# Designing a minibinder for a Cytophagales acyltransferase

The target is a putative acyltransferase from Cytophagales, possibly a single domain of the full protein. Its site combines helices and loops, with acidic side chains surrounding a few hydrophobic ones.

Target sequence: MNIQIFEGIPSENLEHAFLIRRIVFIEGQDVPEEDDFDGLDEASMHILAIDENEKAIGTARFRVTEKHKDNSAKKIKLERFAVLEEDRGKKVGQKMVEFSLEQIQKKEEYKTVEMIYLHAQLAAVSLYERCGFKKEGDIFDESGILHYKMILITT

Starting binder, 91 residues: DEELREEFYPDATPEQREILKLMDKRELRRLRNIVISLKFKAKLAVKKAKSPEEVKEIVKETKEEIRKKIAKAAEKVAAKHGGKGGKKKKQ

A model of the two together, with the target as the first chain:
Amino acid sequence: MNIQIFEGIPSENLEHAFLIRRIVFIEGQDVPEEDDFDGLDEASMHILAIDENEKAIGTARFRVTEKHKDNSAKKIKLERFAVLEEDRGKKVGQKMVEFSLEQIQKKEEYKTVEMIYLHAQLAAVSLYERCGFKKEGDIFDESGILHYKMILITT
Amino acid sequence: DEELREEFYPDATPEQREILKLMDKRELRRLRNIVISLKFKAKLAVKKAKSPEEVKEIVKETKEEIRKKIAKAAEKVAAKHGGKGGKKKKQ
């Protein structure tokens, strides 16, 4: 399995990421299309997981959601984690989270980041806990699906 | 941004094109990404098609779906700028 990072400009990688999100969220979970395609993809970094047969099997994105006064990154949100159903049980989701954290940790532009967070669907909470995230606050509804906010403090 | 709006013109009526001028950049990017997703799904379906008739059906269904997305987006923008359209037309 190969995991790639890329910018949210139109590309074949982005097309694959959008199709995976359509299959998993829009068609599979009845997420309203305008909730998934929110206009923030161009401002995001994107992840694509590709299997040994060059099939795109998973995607995610992350973006800076809060900046310090000097415009440096303060908070990063991880979101849109989707794995094709037939590729479950291969730890694709966990590997994409670990890859995203590695990319954030090693890039100079993200050294000022104080918090990495996400909104976890209930079924995925244990996956993010294994990656070092902790629940914060109460359960909430987002796009018709129950979630927890989960955080990782970076020091 | 005019280039981004022009991408929708083949699938928009003249009235819809005027309404698309009122969309902000985030709304335009949202619509574009929806259309990209639909076109790519169709592209992969065409690769698996077994006949020219199946290709024609996929293309036809995809264009109709894209037109519906553009029409829905234009309707939302018009509602933001136009108020109660249907009931105001009664005289």
């Amino acid at each position: 399995m190969n995991i790639q990072i890329f910018e949210g400009i139109p590309s074949e990688n982005l097309e694959h990421a959008f199709l995976i999100r359509r299959i998993v969220f829009i068609e599979g979970q009845d997420v309203p299309e305008e909730d998934d395609f929110d206009g923030l993809d161009e401002a995001s970094m994107h992840i694509l997981a590709i299997d040994e047969n060059e099939k795109a099997i998973g995607t995610a994105r992350f973006r800076v959601t809060e900046k310090h006064k000097d415009n440096s990154a303060k908070k990063i949100k991880l979101e849109r984690f989707a794995v094709l159903e037939e590729d479950r049980g291969k730890k694709v989701g966990q590997k994409m989270v670990e890859f995203s954290l590695e990319q954030i940790q090693k890039k100079e532009e993200y050294k000022t980041v104080e918090m990495i967070y996400l909104h976890a669907q209930l079924a995925a909470v244990s996956l993010y806990e294994r990656c070092g995230f902790k629940k914060e606050g109460d359960i909430f509804d987002e796009s018709g699906i129950l979630h927890y906010k989960m955080i990782l403090i970076t020091t | 941004d005019e280039e981004l709006r022009e991408e929708f013109y083949p699938d928009a009526t003249p009235e819809q094109r005027e309404i698309l001028k009122l969309m902000d950049k985030r709304e335009l990017r949202r619509l574009r990404n929806i259309v990209i997703s639909l076109k790519f799904k169709a592209k992969l379906a065409v690769k698996k098609a077994k006949s020219p008739e199946e290709v024609k059906e996929i293309v036809k269904e995809t264009k109709e779906e894209i037109r519906k997305k553009i029409a829905k987006a234009a309707e939302k923008v018009a509602a933001k700028h136009g108020g109660k359209g249907g009931k105001k037309k009664k005289q």

The binder's third helix lies across target F18, L19, R22 and the stretch from E33 to E42. Each mutation changes the binder and is compared with the current lead, initially the starting design. All structures and outcomes here are predictions, and real binding may differ.

## R30E

Problem: What happens when R30E reverses a charge on the third helix?

Solution: The mutant ranks far worse. Binder R30 hydrogen-bonds to the backbone of target F37 and rests against F37 and D38. With glutamate, the model cannot place the binder reliably. Glutamate probably fits poorly because it cannot donate that bond and brings negative charge to an acidic loop.

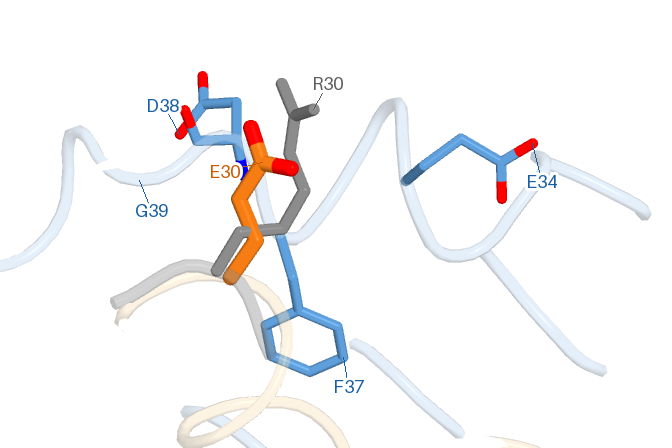
R30E near target E34, F37, D38 and G39, with the old side chain gray, the new one orange and target residues blue. The close-ups each come from a single predicted structure, whose polar contacts are dashed; the text goes by what most predictions agree on, which may be fewer bonds.

## R30H

Problem: Can histidine stand in for arginine in R30H?

Solution: Computed binding drops sharply, and the binder's placement is uncertain. Histidine can donate hydrogen bonds, but it is shorter and mostly neutral, so it may not reach the target backbone as arginine does.

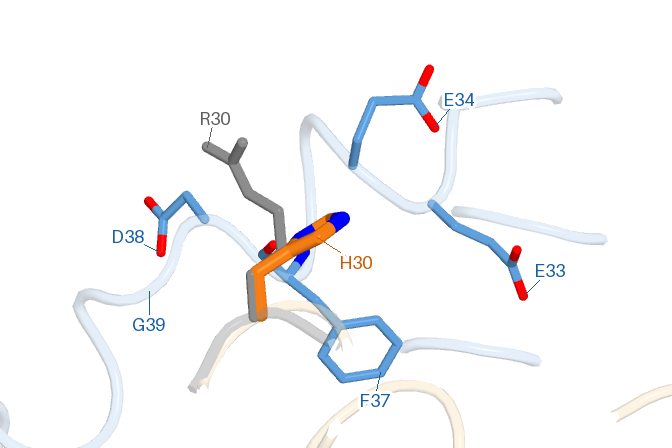
R30H with target E33, E34, F37, D38 and G39.

## S37R

Problem: How does S37R, a much larger side chain on the same helix, fare?

Solution: It ranks far worse, with no dependable binding arrangement. Binder S37 hydrogen-bonds to target R22 and lies against target F37. Arginine likely crowds this spot while bringing two positive charges together.

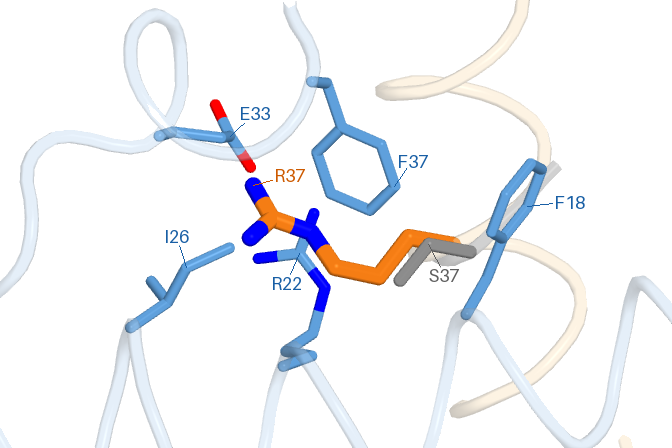
S37R overlaid on the earlier design's pose, with target F18, R22, I26, E33 and F37.

## I34F

Problem: What does an aromatic ring do in I34F?

Solution: The modelled interaction gets much weaker. Isoleucine and phenylalanine both touch target E33 and F37, so the contacts don't explain the loss.

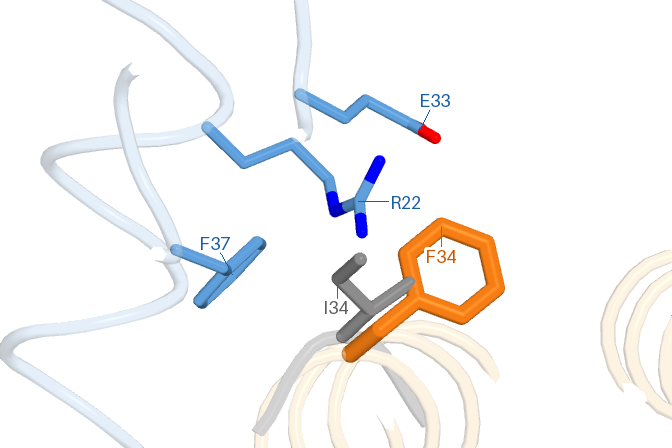
I34F beside target R22, E33 and F37.

## L38P

Problem: What follows when L38P puts proline in the third helix?

Solution: This is predicted to weaken binding greatly. Binder L38 leans on target R22, whereas the mutant has no convincing docked position. Proline lacks a backbone NH and probably distorts the helix that faces the site.

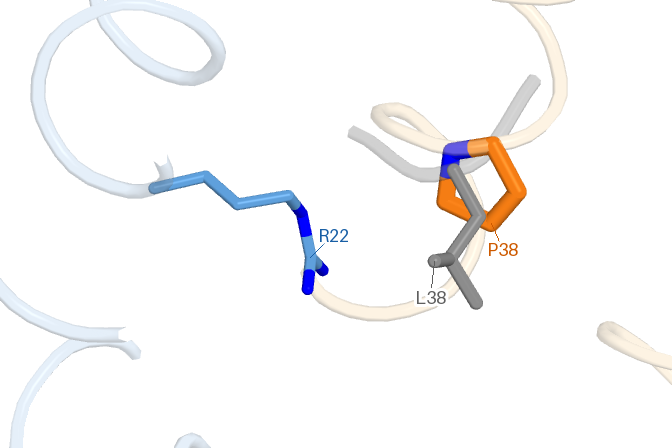
L38P next to target R22.

## K41S

Problem: Does shortening lysine to serine in K41S matter?

Solution: Computed binding hardly changes. Binder K41 contacts target L19 and forms a salt bridge with target E27, while serine only grazes target L19 and R22. That bridge appears dispensable, and the lead keeps lysine.

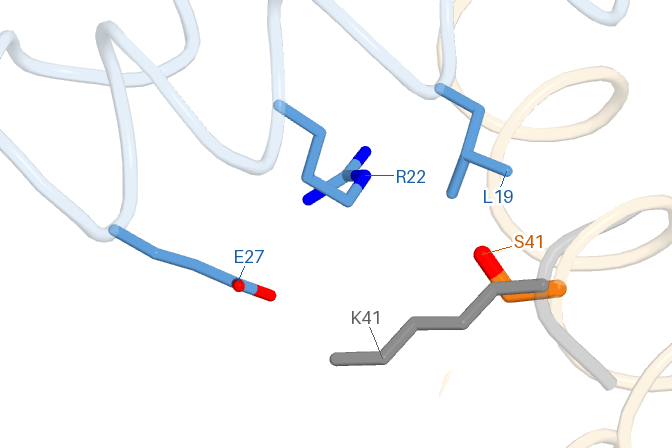
K41S with target L19, R22 and E27.

## I36Y

Problem: How does the third helix take to tyrosine in I36Y?

Solution: The mutant ranks much worse. Binder I36 touches target F18. Tyrosine keeps that contact, reaches target P10 and E15, and hydrogen-bonds to E15. These additions don't account for the decline, a reminder that more contacts need not mean a better design.

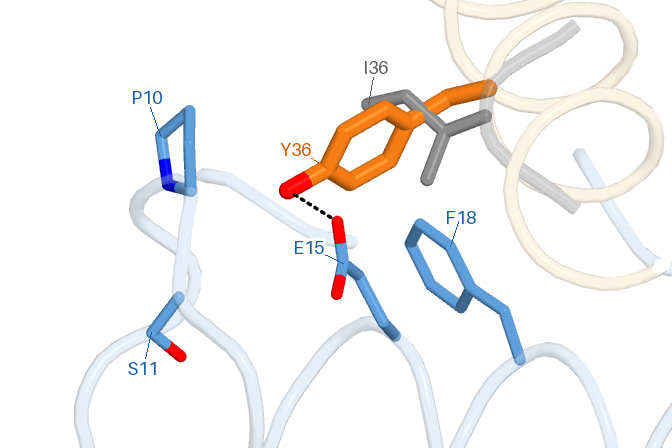
I36Y among target P10, S11, E15 and F18.

## R29Y

Problem: What comes of trading charge for a ring in R29Y?

Solution: The modelled interaction gets stronger, and this mutant becomes the current lead. Both side chains lie against target E42, and elsewhere binder K76 loses its salt bridge to target E34. The contacts offer no clear cause, though a broad, rigid ring may cover this surface better.

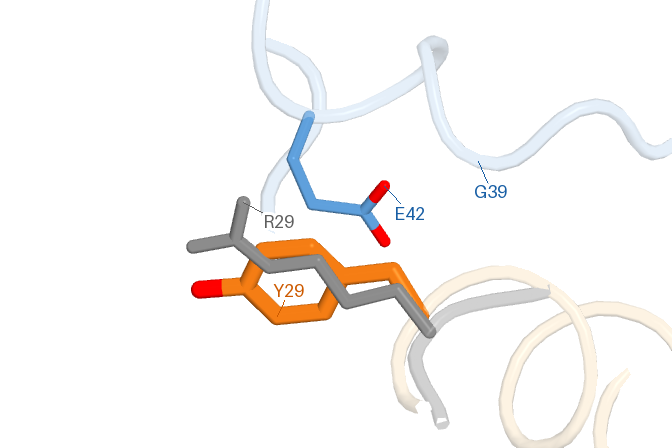
R29Y beside target G39 and E42.

## N33D

Problem: What does adding a negative charge with N33D do?

Solution: Computed binding goes up, so N33D joins R29Y in the lead. Aspartate keeps asparagine's contacts with target F18 and F37, but loses a hydrogen bond to target E42 and sits near the like charge of target D41.

The binder's neighbouring residues also adjust. Y29 now touches target G39. R30 gains a hydrogen bond to the target's E34 backbone, giving up one to the D38 backbone and its packing against F37. R32 exchanges its salt bridge with target E42 for a hydrogen bond to the target's G8 backbone. The benefit may come from this rearrangement, since aspartate's own contacts look no better.

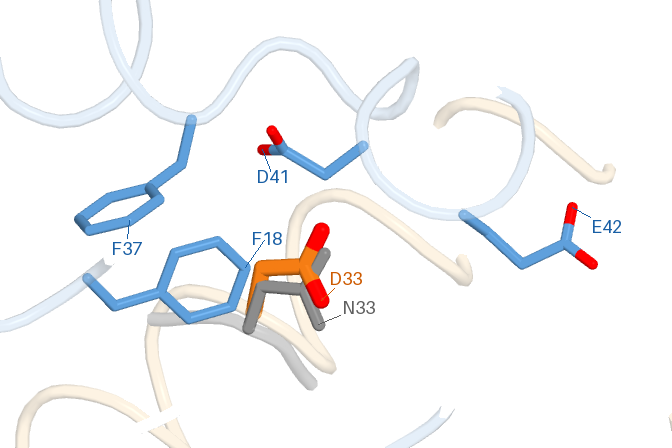
N33D with target F18, F37, D41 and E42.

## R30Y

Problem: How does tyrosine fare one position along from Y29, in R30Y?

Solution: It ranks far worse, and the model cannot settle on a complex. In the lead, binder R30 hydrogen-bonds to the backbone at target E34 and F37 and touches E34 and D38. Like glutamate and histidine, tyrosine apparently cannot replace arginine's long, positive, hydrogen-donating side chain.

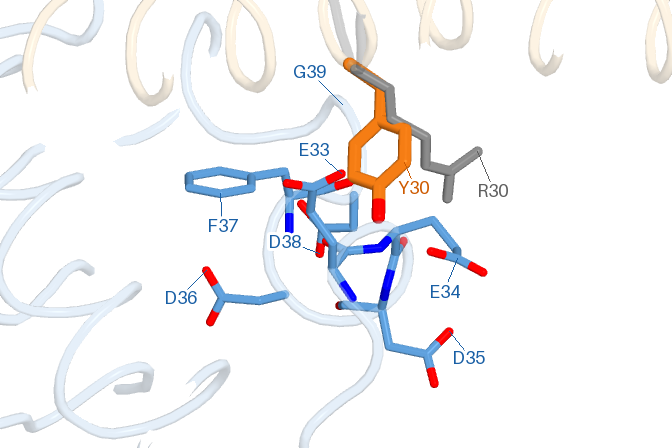
R30Y overlaid on the earlier design's pose, with target residues E33 through G39.

## L20M

Problem: Does L20M, in the second helix, have an effect?

Solution: The ranking is about the same. Neither leucine nor methionine makes lasting contact with the target, and the lead retains leucine.

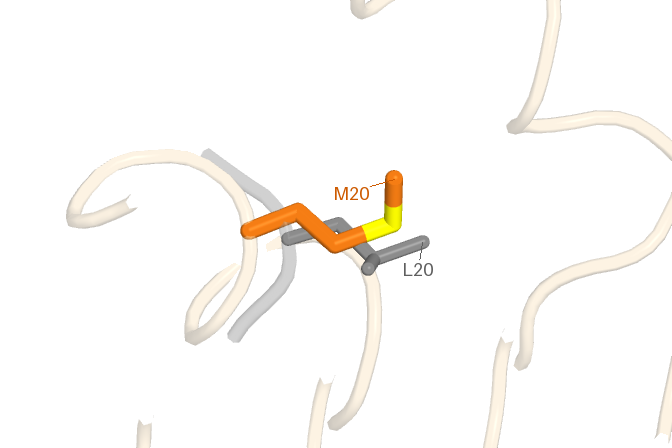
L20M, with no target residue close enough to draw.

## R26Q

Problem: What happens when R26Q removes a charge from the third helix?

Solution: Predicted binding holds steady. Like arginine, glutamine hydrogen-bonds to the backbone of target D38 and lies against target G39 and L40. Charge seems optional here, but with no gain, R26 stays.

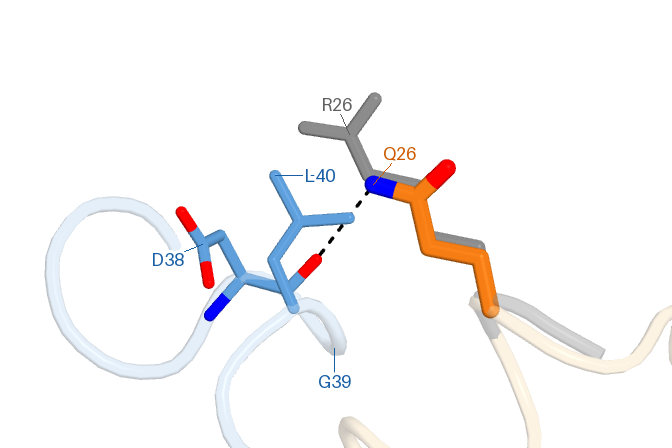
R26Q along target D38, G39 and L40.

## E7Q

Problem: What does neutralizing glutamate in the first helix with E7Q change?

Solution: The modelled interaction is essentially unchanged. Neither residue consistently touches the target, so the mutation has little to act on and is not kept.

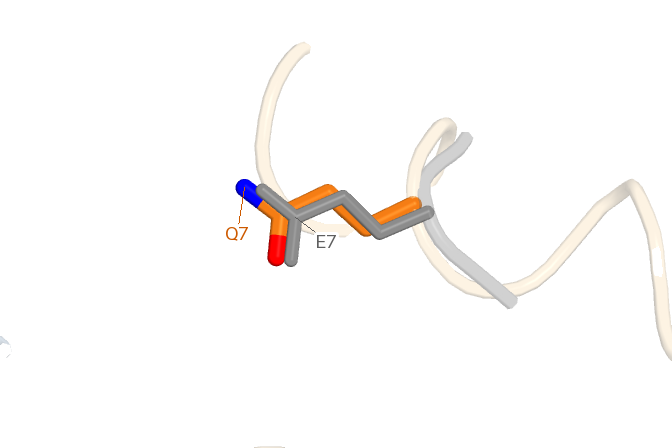
E7Q, with no target residue within drawing range.

## K39R

Problem: Does K39R, swapping one basic residue for another, matter?

Solution: The mutant ranks level with the lead, which keeps lysine. Although position 39 belongs to the binder's third helix, neither side chain holds a contact with the target.

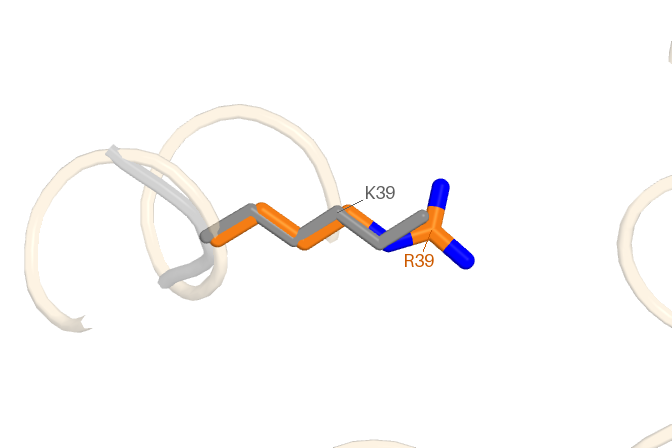
K39R, with no target residue near enough to show.

## Y29Q

Problem: What happens when Y29Q replaces the ring with an amide?

Solution: Computed binding falls steeply. Binder Y29 covers target G39 and E42, while the glutamine mutant cannot be positioned with any certainty. Arginine and tyrosine both support a modelled complex, suggesting this position needs a large side chain with a flat end.

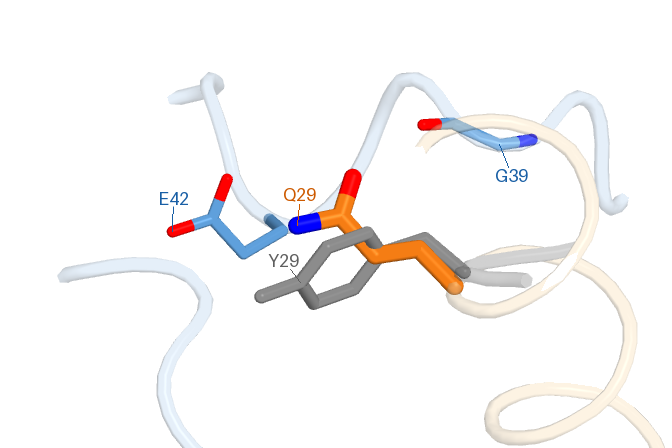
Y29Q overlaid on the earlier design's pose, with target G39 and E42.

## I34T

Problem: How does smaller, polar threonine do in I34T?

Solution: It is predicted to weaken binding. Threonine still touches target E33 but loses isoleucine's contact with target F37. Target E34 also loses its backbone hydrogen bond from binder R30 and its salt bridge with binder K72. Hydrophobic contact with F37 probably helps, although the earlier phenylalanine mutant shows it is not sufficient.

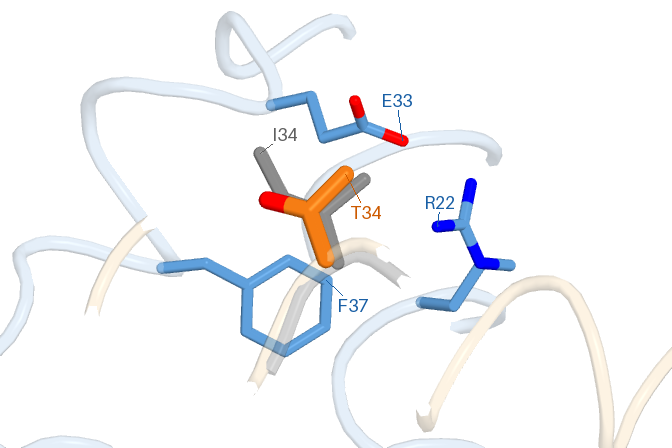
I34T beside target R22, E33 and F37.

## I34F with Y29 and D33

Problem: What does I34F do in a lead carrying R29Y and N33D?

Solution: It ranks about the same, so isoleucine stays. Phenylalanine keeps the contacts with target E33 and F37 and adds E34. Binder K41 loses its bridge to target E27 and sits near the like charge of target R22. The same mutation ranked far worse in the starting design, so its effect evidently depends on the surrounding sequence.

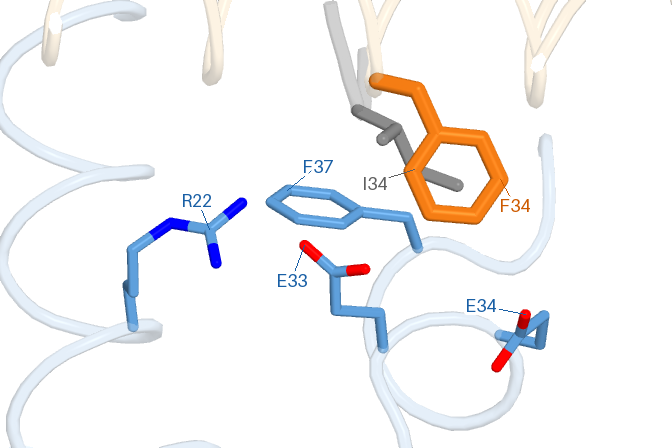
I34F with target R22, E33, E34 and F37.

## The final design

The best design carries R29Y and N33D. It ranks far better than the start, and its interface is predicted with confidence.

Final sequence: DEELREEFYPDATPEQREILKLMDKRELYRLRDIVISLKFKAKLAVKKAKSPEEVKEIVKETKEEIRKKIAKAAEKVAAKHGGKGGKKKKQ

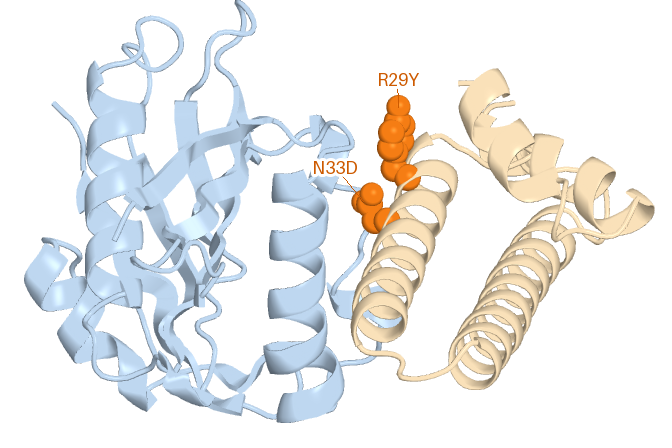
The final complex, with the target pale blue, the binder pale orange and the changed side chains as orange spheres.

## What this target wants

The predictions favor an unbroken third helix with R30 hydrogen-bonding to the target backbone at E34 and F37. They also favor binder Y29 over target G39 and E42, binder D33 against target F18 and F37, and small, polar binder S37 beside target R22.

Among the binder's hydrophobic residues, I34 meets target F37, I36 meets target P10 and F18, and L38 meets target R22. Binder F40 covers target E15, H16 and L19, while binder K69 and K72 pair with target E33 and E34, though these positions are untested. Binder positions 26 and 41 tolerate the neutral polar replacements tried.

The predictions argue against replacing binder R30, and against glutamine at 29, threonine at 34, tyrosine at 36, arginine at 37 or proline at 38. Phenylalanine at 34 is neutral at best. Acidic as this site is, the modelled preference is for positive charge in the right place, since both retained mutations make the binder less positive.